Predicted effects of mutations in a nanobody against Pseudomonas acyl carrier protein

The target is acyl carrier protein from Pseudomonas, and its sequence is: MNNLESRLRDELAALLCIEPTQLSITAKFDELGVDSLIGLRFSRKVHDLTNIEIDIESVFDYPTLAQLAAFLNTLLNDSDLSAPIAEGTR
The binder is a nanobody, numbered here sequentially along its chain, and its starting sequence is: QVQLVESGGGLVQSGDSLRLSCTASGRTSGINIMGWYRQAPGKRRELVADIAVGGSINYADSVKGRFTISRDNTKDTVYLQMNSLKPEDTAVYYCNANNWVNDEDYWGKGTQVTVSS

Backbone model:
Amino acid sequence: MNNLESRLRDELAALLCIEPTQLSITAKFDELGVDSLIGLRFSRKVHDLTNIEIDIESVFDYPTLAQLAAFLNTLLNDSDLSAPIAEGTR
Amino acid sequence: QVQLVESGGGLVQSGDSLRLSCTASGRTSGINIMGWYRQAPGKRRELVADIAVGGSINYADSVKGRFTISRDNTKDTVYLQMNSLKPEDTAVYYCNANNWVNDEDYWGKGTQVTVSS
């Protein structure tokens, strides 16, 4: 229920004004009706969930929810393996 | 791997406030979201509030404006400030945490909140 893909589906479904169960995680964003405005709002939701800033071109490289969530999880794994406290005064 | 310990439950009267806390220990560096669920007798467990690593907060409609979730800057503790409590808030409140990378879900043992009229 709380996994990243599920949460992103909920957020995108809300932006598209549809029920999450109507949103295919394997359909491409343009097939779902994601235009550039919805895409920018979705990228903001992604940042608010993960603290990861994605550029708009990531929608082209990872054009489905399943692909984008998998990519984001690789980034979370990389940032999460580091020490929890900053390494000095940087 | 992760243990969650809740505190702060109790018996209060309608209109009172309570503050719940939940502290995570163990391998906590992978926790991406923490929050509370509650379960009243005869009902399904439902989300109350959660807070994600990026700062996004979600509340159940039934608690919006009355409950506030927050996170300690030292990272391993979340709080639920429950104001204007009602009898229908009576439930066992469970702390929950999830690691999104490996899809691991962790649950506390729960703390009872009872609101009398």
Every structure and every effect reported below was computed with a structural model; the effects are likely, but none has been verified by experiment. Each mutant was compared with the parent sequence, meaning the best predicted design up to that point, beginning with the starting sequence.

The first mutant carried A52R, in CDR2 of the nanobody. It is predicted to be harmful, and the parent sequence was kept. In the parent, the small side chain of A52 rested against L49 of the target. The model gave no reliable placement for R52, so its new contacts cannot be described. Arginine is much larger than alanine, and a likely reason for the loss is that the space beside the target's L49 is too tight for it.

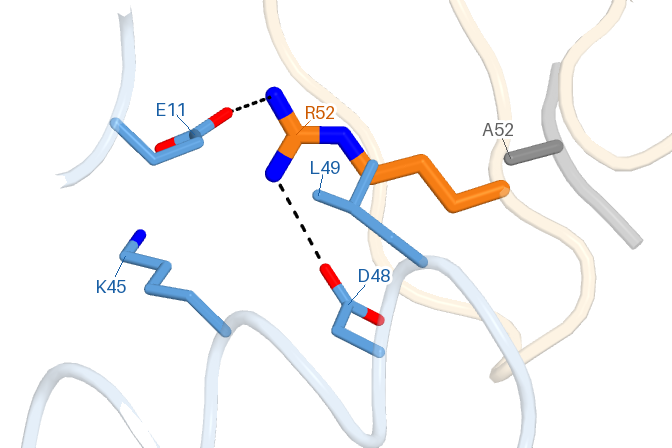
Close-up of A52R, with the old side chain in gray, the new one in orange and target residues E11, K45, D48 and L49 in blue. Dashes in these pictures mark polar contacts in a single prediction; the text follows the consensus of the predictions, so the two can differ.

The second mutant carried G54S, also in CDR2. It is a poorer predicted binder than the parent sequence, which stayed in place. G54 has no side chain, and its backbone formed a hydrogen bond with the backbone of the target's L49. Whether S54 would keep that bond is unclear, because the mutant's pose could not be trusted. Serine is a small, polar residue, but it is still bulkier than glycine, and even that modest addition may be unwelcome where the two backbones meet.

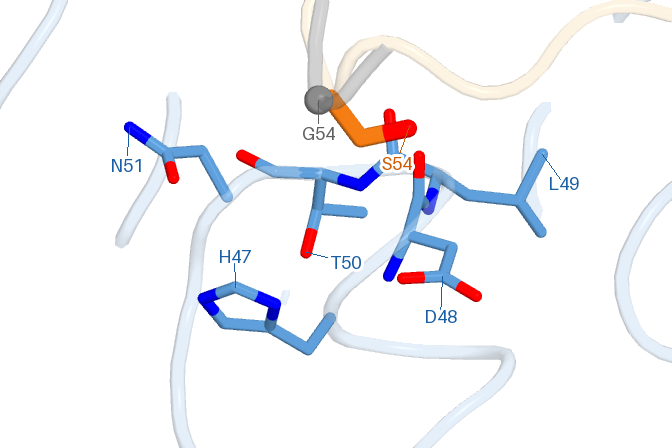
Close-up of G54S, with the mutant laid onto the pose of the earlier design and target residues H47, D48, L49, T50 and N51 drawn.

The third mutant combined I31L in CDR1 with A52I in CDR2. The pair is predicted to be harmful, so neither mutation was carried forward. I31 had no lasting contact with the target, whereas A52 lay against the target's L49. Neither new side chain could be placed with confidence. Isoleucine is greasy like alanine but considerably larger, so crowding at position 52 is a possible cause; the pair alone cannot show which mutation was responsible.

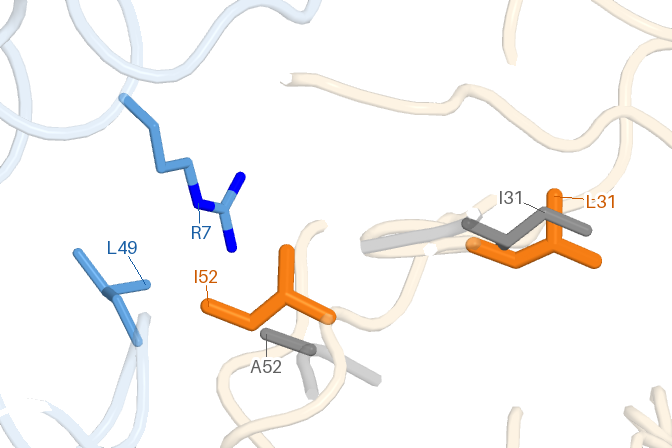
Close-up of I31L and A52I, with target residues R7 and L49 drawn.

The fourth mutant carried N58F, near the end of CDR2. This mutation is predicted to be harmless, with no real change in either direction, and the parent sequence was retained. N58 only grazed the target's R7, and F58 did the same. The larger aromatic ring therefore found no additional surface to cover, which probably explains why the exchange mattered so little.

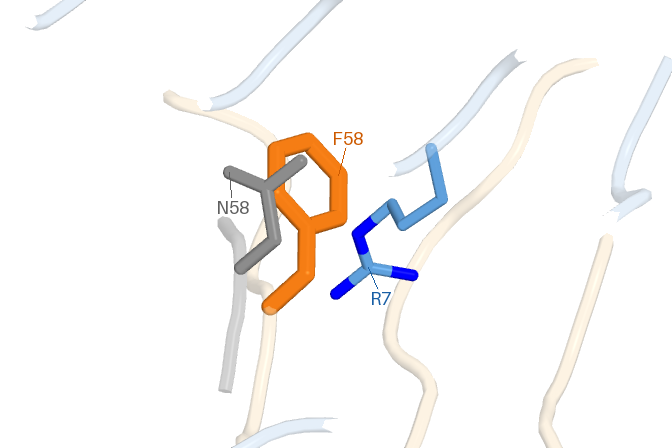
Close-up of N58F, with target residue R7 drawn.

The fifth mutant joined S56A in CDR2 to N96Y at the start of CDR3. Together they gave a poorer predicted binder, and the parent sequence was unchanged. S56 had made a backbone-to-backbone hydrogen bond with the target's D48 and had also lain against D48 and L49, while N96 had no stable contact with the target. The mutant had no dependable pose. Alanine offers less side chain than serine to cover the target, which may have contributed, but the effect of S56A cannot be separated here from that of N96Y.

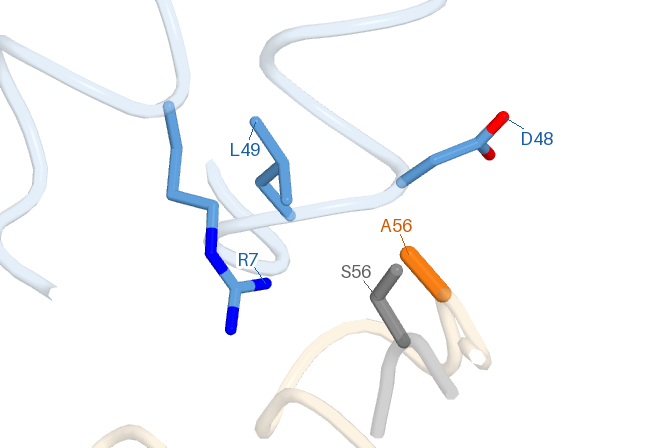
Close-up of S56A, with target residues R7, D48 and L49 drawn.

The sixth mutant carried A52I alone. It too is predicted to be harmful, and the parent sequence was kept. This shows that A52I is enough to weaken the predicted binding without I31L, although it does not reveal what I31L does by itself. Alanine's contact with the target's L49 was again replaced by a side chain whose position the model could not settle. Since isoleucine is uncharged and greasy, its size is the more likely problem.

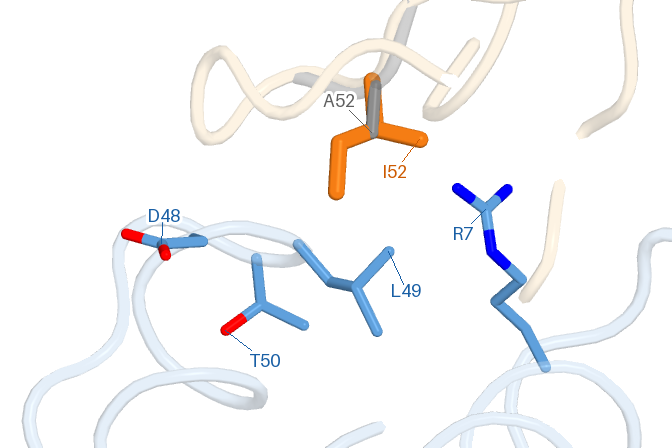
Close-up of A52I, with the mutant laid onto the pose of the earlier design and target residues R7, D48, L49 and T50 drawn.

The seventh mutant carried G55D, in CDR2. It is predicted to be about as good a binder as the parent sequence, which was not replaced. The backbone of G55 formed a hydrogen bond with the backbone of the target's D48. Placing a second acidic residue near D48 might have been expected to cause repulsion, yet no clear penalty appeared. The pose of D55 was uncertain, and the contacts do not explain why the change was tolerated.

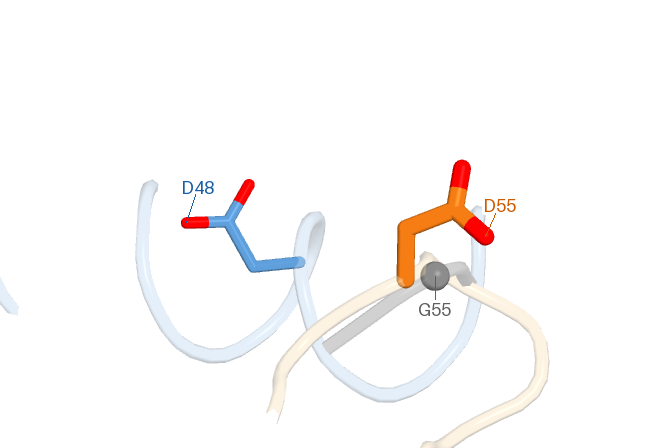
Close-up of G55D, with target residue D48 drawn.

The eighth mutant carried S56K, in CDR2. The mutation is predicted to be harmful, and S56 remained in the parent sequence. Before the change, S56 bonded through its backbone to the backbone of the target's D48 and touched both D48 and L49. No trustworthy arrangement was obtained for K56. Lysine is long and positively charged, and a plausible reason for the loss is that this charge is poorly suited to a place beside the greasy L49.

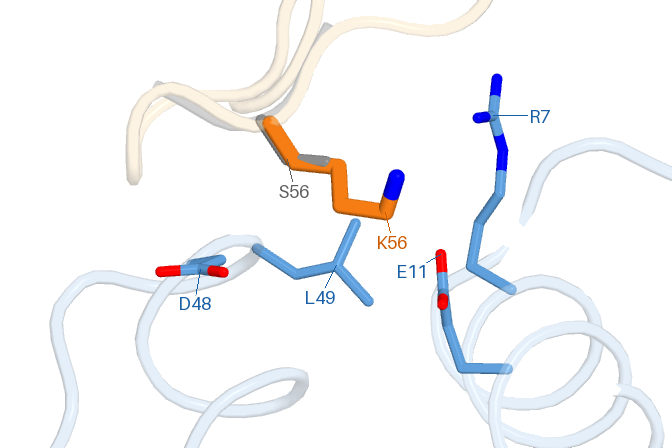
Close-up of S56K, with target residues R7, E11, D48 and L49 drawn.

The ninth mutant carried G54P, returning to the CDR2 glycine that bonds through its backbone to the target's L49. It is a poorer predicted binder, so G54 was retained. The model did not settle on a placement for P54, and the fate of the hydrogen bond is therefore unknown. Proline, like serine at this position, adds bulk that glycine lacks, and this may be what the site does not accept.

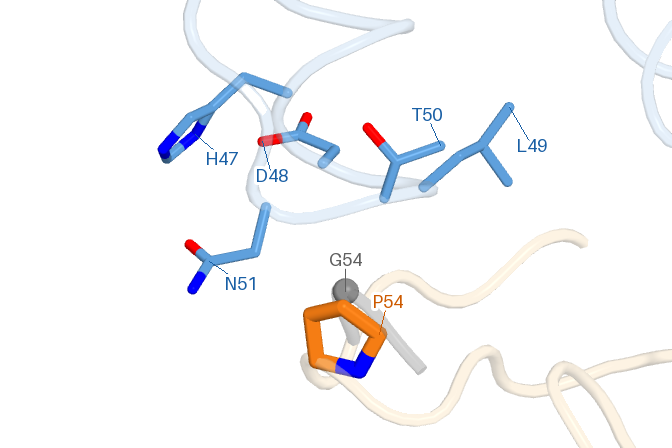
Close-up of G54P, with target residues H47, D48, L49, T50 and N51 drawn.

The tenth mutant carried I33L, in CDR1. It is predicted to be helpful, and I33L became part of the parent sequence. I33 lay against the target's N2, and L33 did so as well. The two side chains have the same number of carbon atoms and are equally uncharged, differing only in where they branch. The listed contact is the same before and after, so it does not explain the gain.

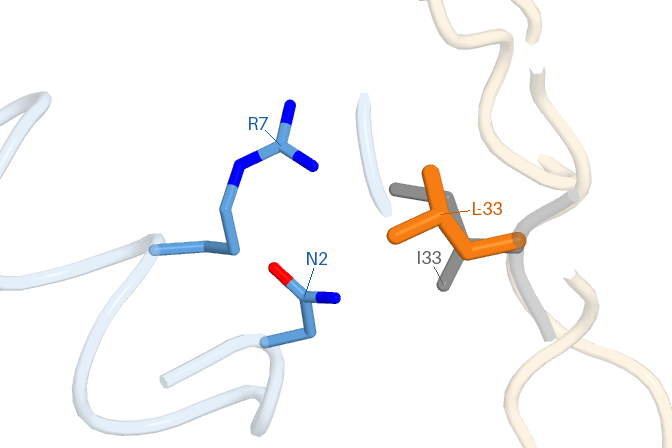
Close-up of I33L, with target residues N2 and R7 drawn.

The eleventh mutant added S56L, in CDR2, to the parent carrying I33L. It is a better predicted binder, and the new parent sequence was I33L/S56L. The kinds of contact did not change: residue 56 still formed its backbone-to-backbone hydrogen bond with the target's D48 and still lay against D48 and L49. What changed was the side chain, from small and polar to larger and greasy. Leucine probably makes a better partner for the target's L49 than serine does.

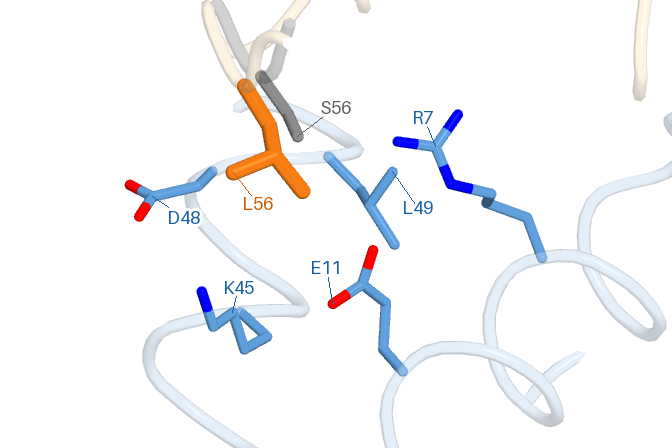
Close-up of S56L, with target residues R7, E11, K45, D48 and L49 drawn.

The twelfth mutant combined D50N and V53L, both in CDR2. The pair is predicted to be strongly harmful, and neither mutation was kept. D50 had formed a salt bridge with the target's R7, and V53 had rested against the target's T50. The mutant gave no confident picture of either new residue. Asparagine is close to aspartate in size but has no charge, so it cannot form that salt bridge, which may account for much of the loss. Because V53L was present too, its share remains unknown.

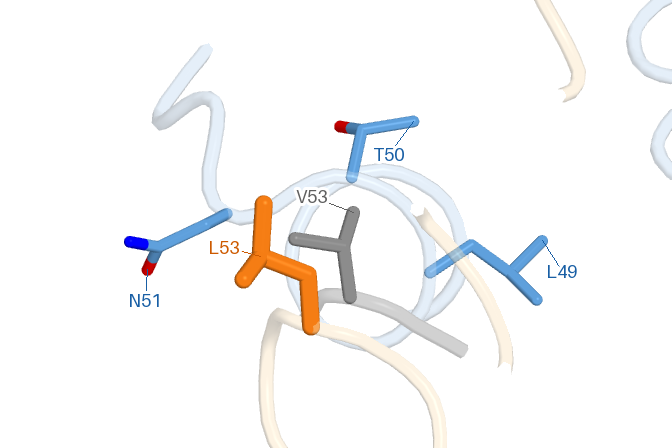
Close-up of V53L, with target residues L49, T50 and N51 drawn.

The thirteenth mutant carried L56A, trimming the leucine in CDR2. It is predicted to be harmful, and L56 stayed in the parent sequence. A56 kept the backbone hydrogen bond with the target's D48 and still touched D48 and L49. Elsewhere, V101 in CDR3 gained a contact with the target's N73, but this did not rescue the mutant. Alanine is greasy but much smaller than leucine, so the likely cost is lost side-chain surface against the target.

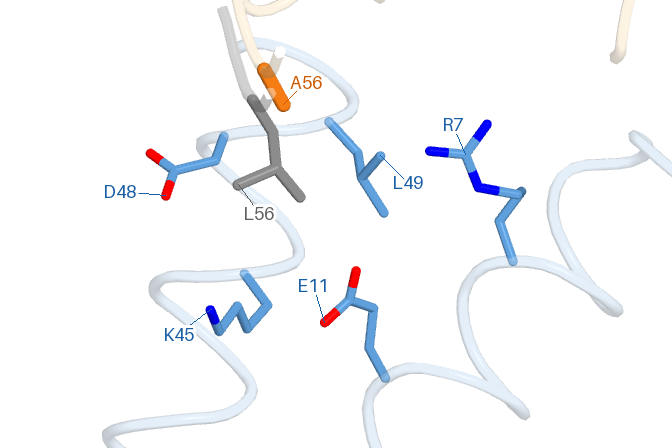
Close-up of L56A, with target residues R7, E11, K45, D48 and L49 drawn.

The fourteenth mutant combined N98Q and E104L, both in CDR3. The pair is predicted to be helpful, and the parent sequence became I33L/S56L/N98Q/E104L. N98 had only brushed the target's N2, whereas Q98 lay against the target's N3. E104 had no stable contact, and L104 touched N3 only lightly. Other contacts shifted as well: L56 reached the target's K45, and W100 reached T50 and L76, while hydrogen bonds from Y37 to N2 and from W100 to the backbone of N2 were lost. The wider packing may outweigh those lost bonds, but the two mutations were not tested apart, so neither can be credited alone.

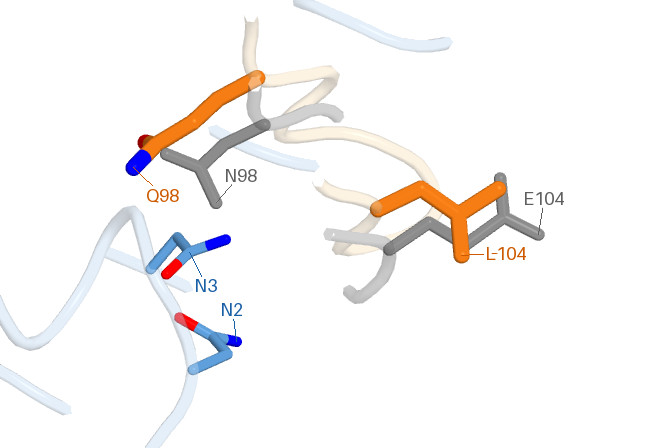
Close-up of N98Q and E104L, with target residues N2 and N3 drawn.

The fifteenth mutant carried R27K, in CDR1. It is predicted to be harmless, with no meaningful difference from the parent sequence, which was left as it was. R27 made only marginal contact with the target's E87, and K27 made no lasting contact at all. The positive charge was preserved, and so little contact was at stake that a neutral result is unsurprising.

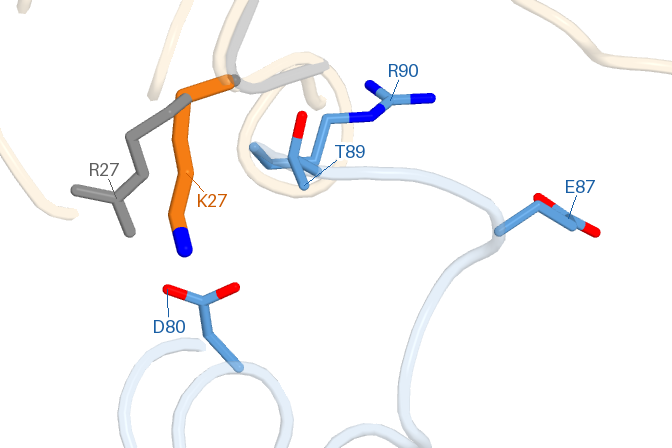
Close-up of R27K, with target residues D80, E87, T89 and R90 drawn.

The sixteenth mutant joined R27N in CDR1 to G54N in CDR2. It is a much poorer predicted binder, and both mutations were dropped. R27 had only a slight contact with the target's E87, but the backbone of G54 was hydrogen-bonded to that of the target's L49. Neither replacement could be placed reliably. Asparagine adds bulk at position 54, where serine and proline were also predicted to be harmful, so G54N is the likelier culprit. R27N was not tested alone, however, and may have contributed.

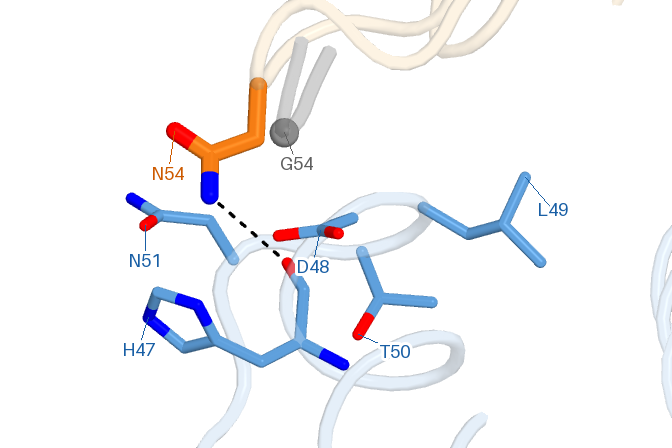
Close-up of G54N, with target residues H47, D48, L49, T50 and N51 drawn.

The seventeenth mutant carried A52Y, in CDR2. The mutation is predicted to be strongly harmful, and A52 was retained. This alanine still lay against the target's L49 in the parent, while the model offered no clear position for Y52. Tyrosine brings a large aromatic ring. Arginine and isoleucine were also predicted to be harmful here, and the feature all three share is that they are larger than alanine.

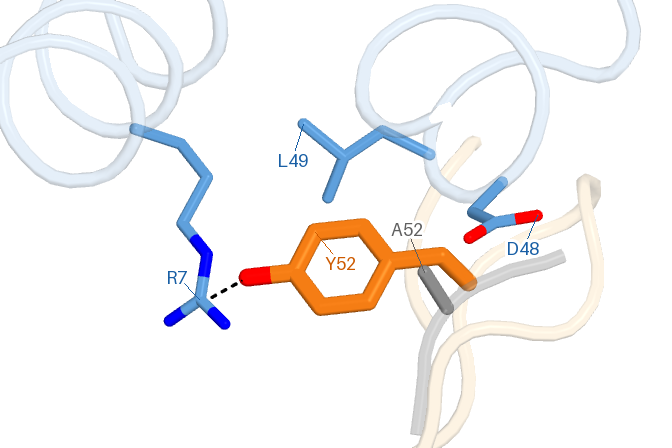
Close-up of A52Y, with target residues R7, D48 and L49 drawn.

The eighteenth mutant carried L56R, in CDR2. It is predicted to be far worse than the parent sequence, which again stood. L56 had lain against the target's E11, K45, D48 and L49, with its backbone hydrogen-bonded to that of D48. R56 kept the backbone bond and its contacts with D48 and L49, and it gained a salt bridge with E11, but it no longer packed against K45. The new charge pair evidently did not compensate in the model, perhaps because a charged side chain replaced a greasy one beside L49.

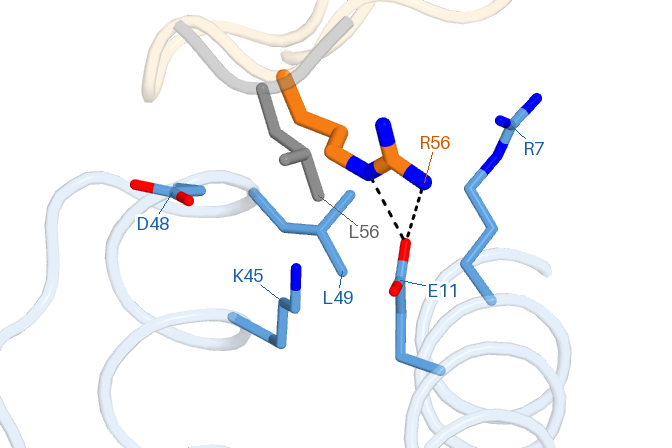
Close-up of L56R, with target residues R7, E11, K45, D48 and L49 drawn.

The best predicted design was therefore I33L/S56L/N98Q/E104L, which is expected to bind far better than the starting sequence. Its full sequence is: QVQLVESGGGLVQSGDSLRLSCTASGRTSGINLMGWYRQAPGKRRELVADIAVGGLINYADSVKGRFTISRDNTKDTVYLQMNSLKPEDTAVYYCNAQNWVNDLDYWGKGTQVTVSS

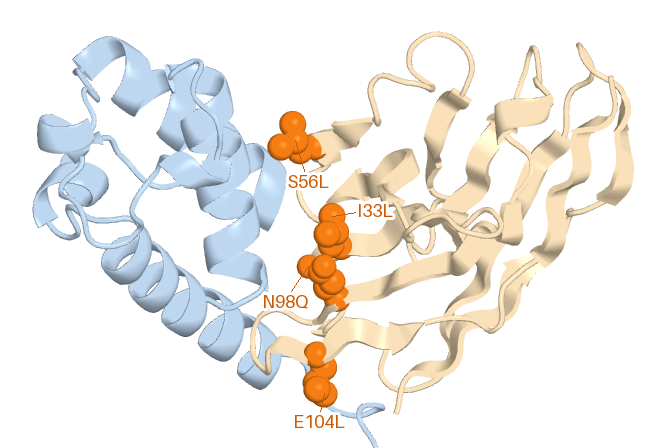
The whole final complex, with the target in pale blue, the binder in pale orange and the side chains that differ from the start shown as orange spheres.

For this target, the predictions favor a compact CDR2 resting on the target's D48, L49 and T50, together with a CDR3 that covers N3, L4, L76 and N77. Position 52 of the nanobody wants a small side chain: alanine was preferred to arginine, isoleucine and tyrosine. Position 54 wants glycine, since serine and proline were both predicted to be harmful, and asparagine was part of a strongly harmful pair. Position 55 also bonds through its backbone, to D48, but it tolerated aspartate, so the strictness seen at 54 should not be assumed there.

Position 56 wants a sizeable greasy side chain. Leucine was preferred to serine and alanine, while lysine was harmful in place of serine and arginine strongly harmful in place of leucine. A positive charge is best avoided there, even when it can pair with the target's E11. At position 50, an acidic residue is the sensible choice because it pairs with the target's R7, although its loss was tested only alongside V53L. In CDR1, leucine was favored over isoleucine at position 33, for reasons the contacts do not show.

In CDR3, W100 supplies a broad aromatic surface against N3, L4, L49, T50 and L76, and V101 adds a greasy contact with L76 and N77. D103 and D105 form hydrogen bonds with N3. None of these four residues was mutated, so their importance is inferred from contacts alone. Glutamine at 98 and leucine at 104 are favored as a pair, not individually. Positions 27 and 58 offered little to gain: R27K and N58F were both neutral, and both sites lie at the margin of the interface.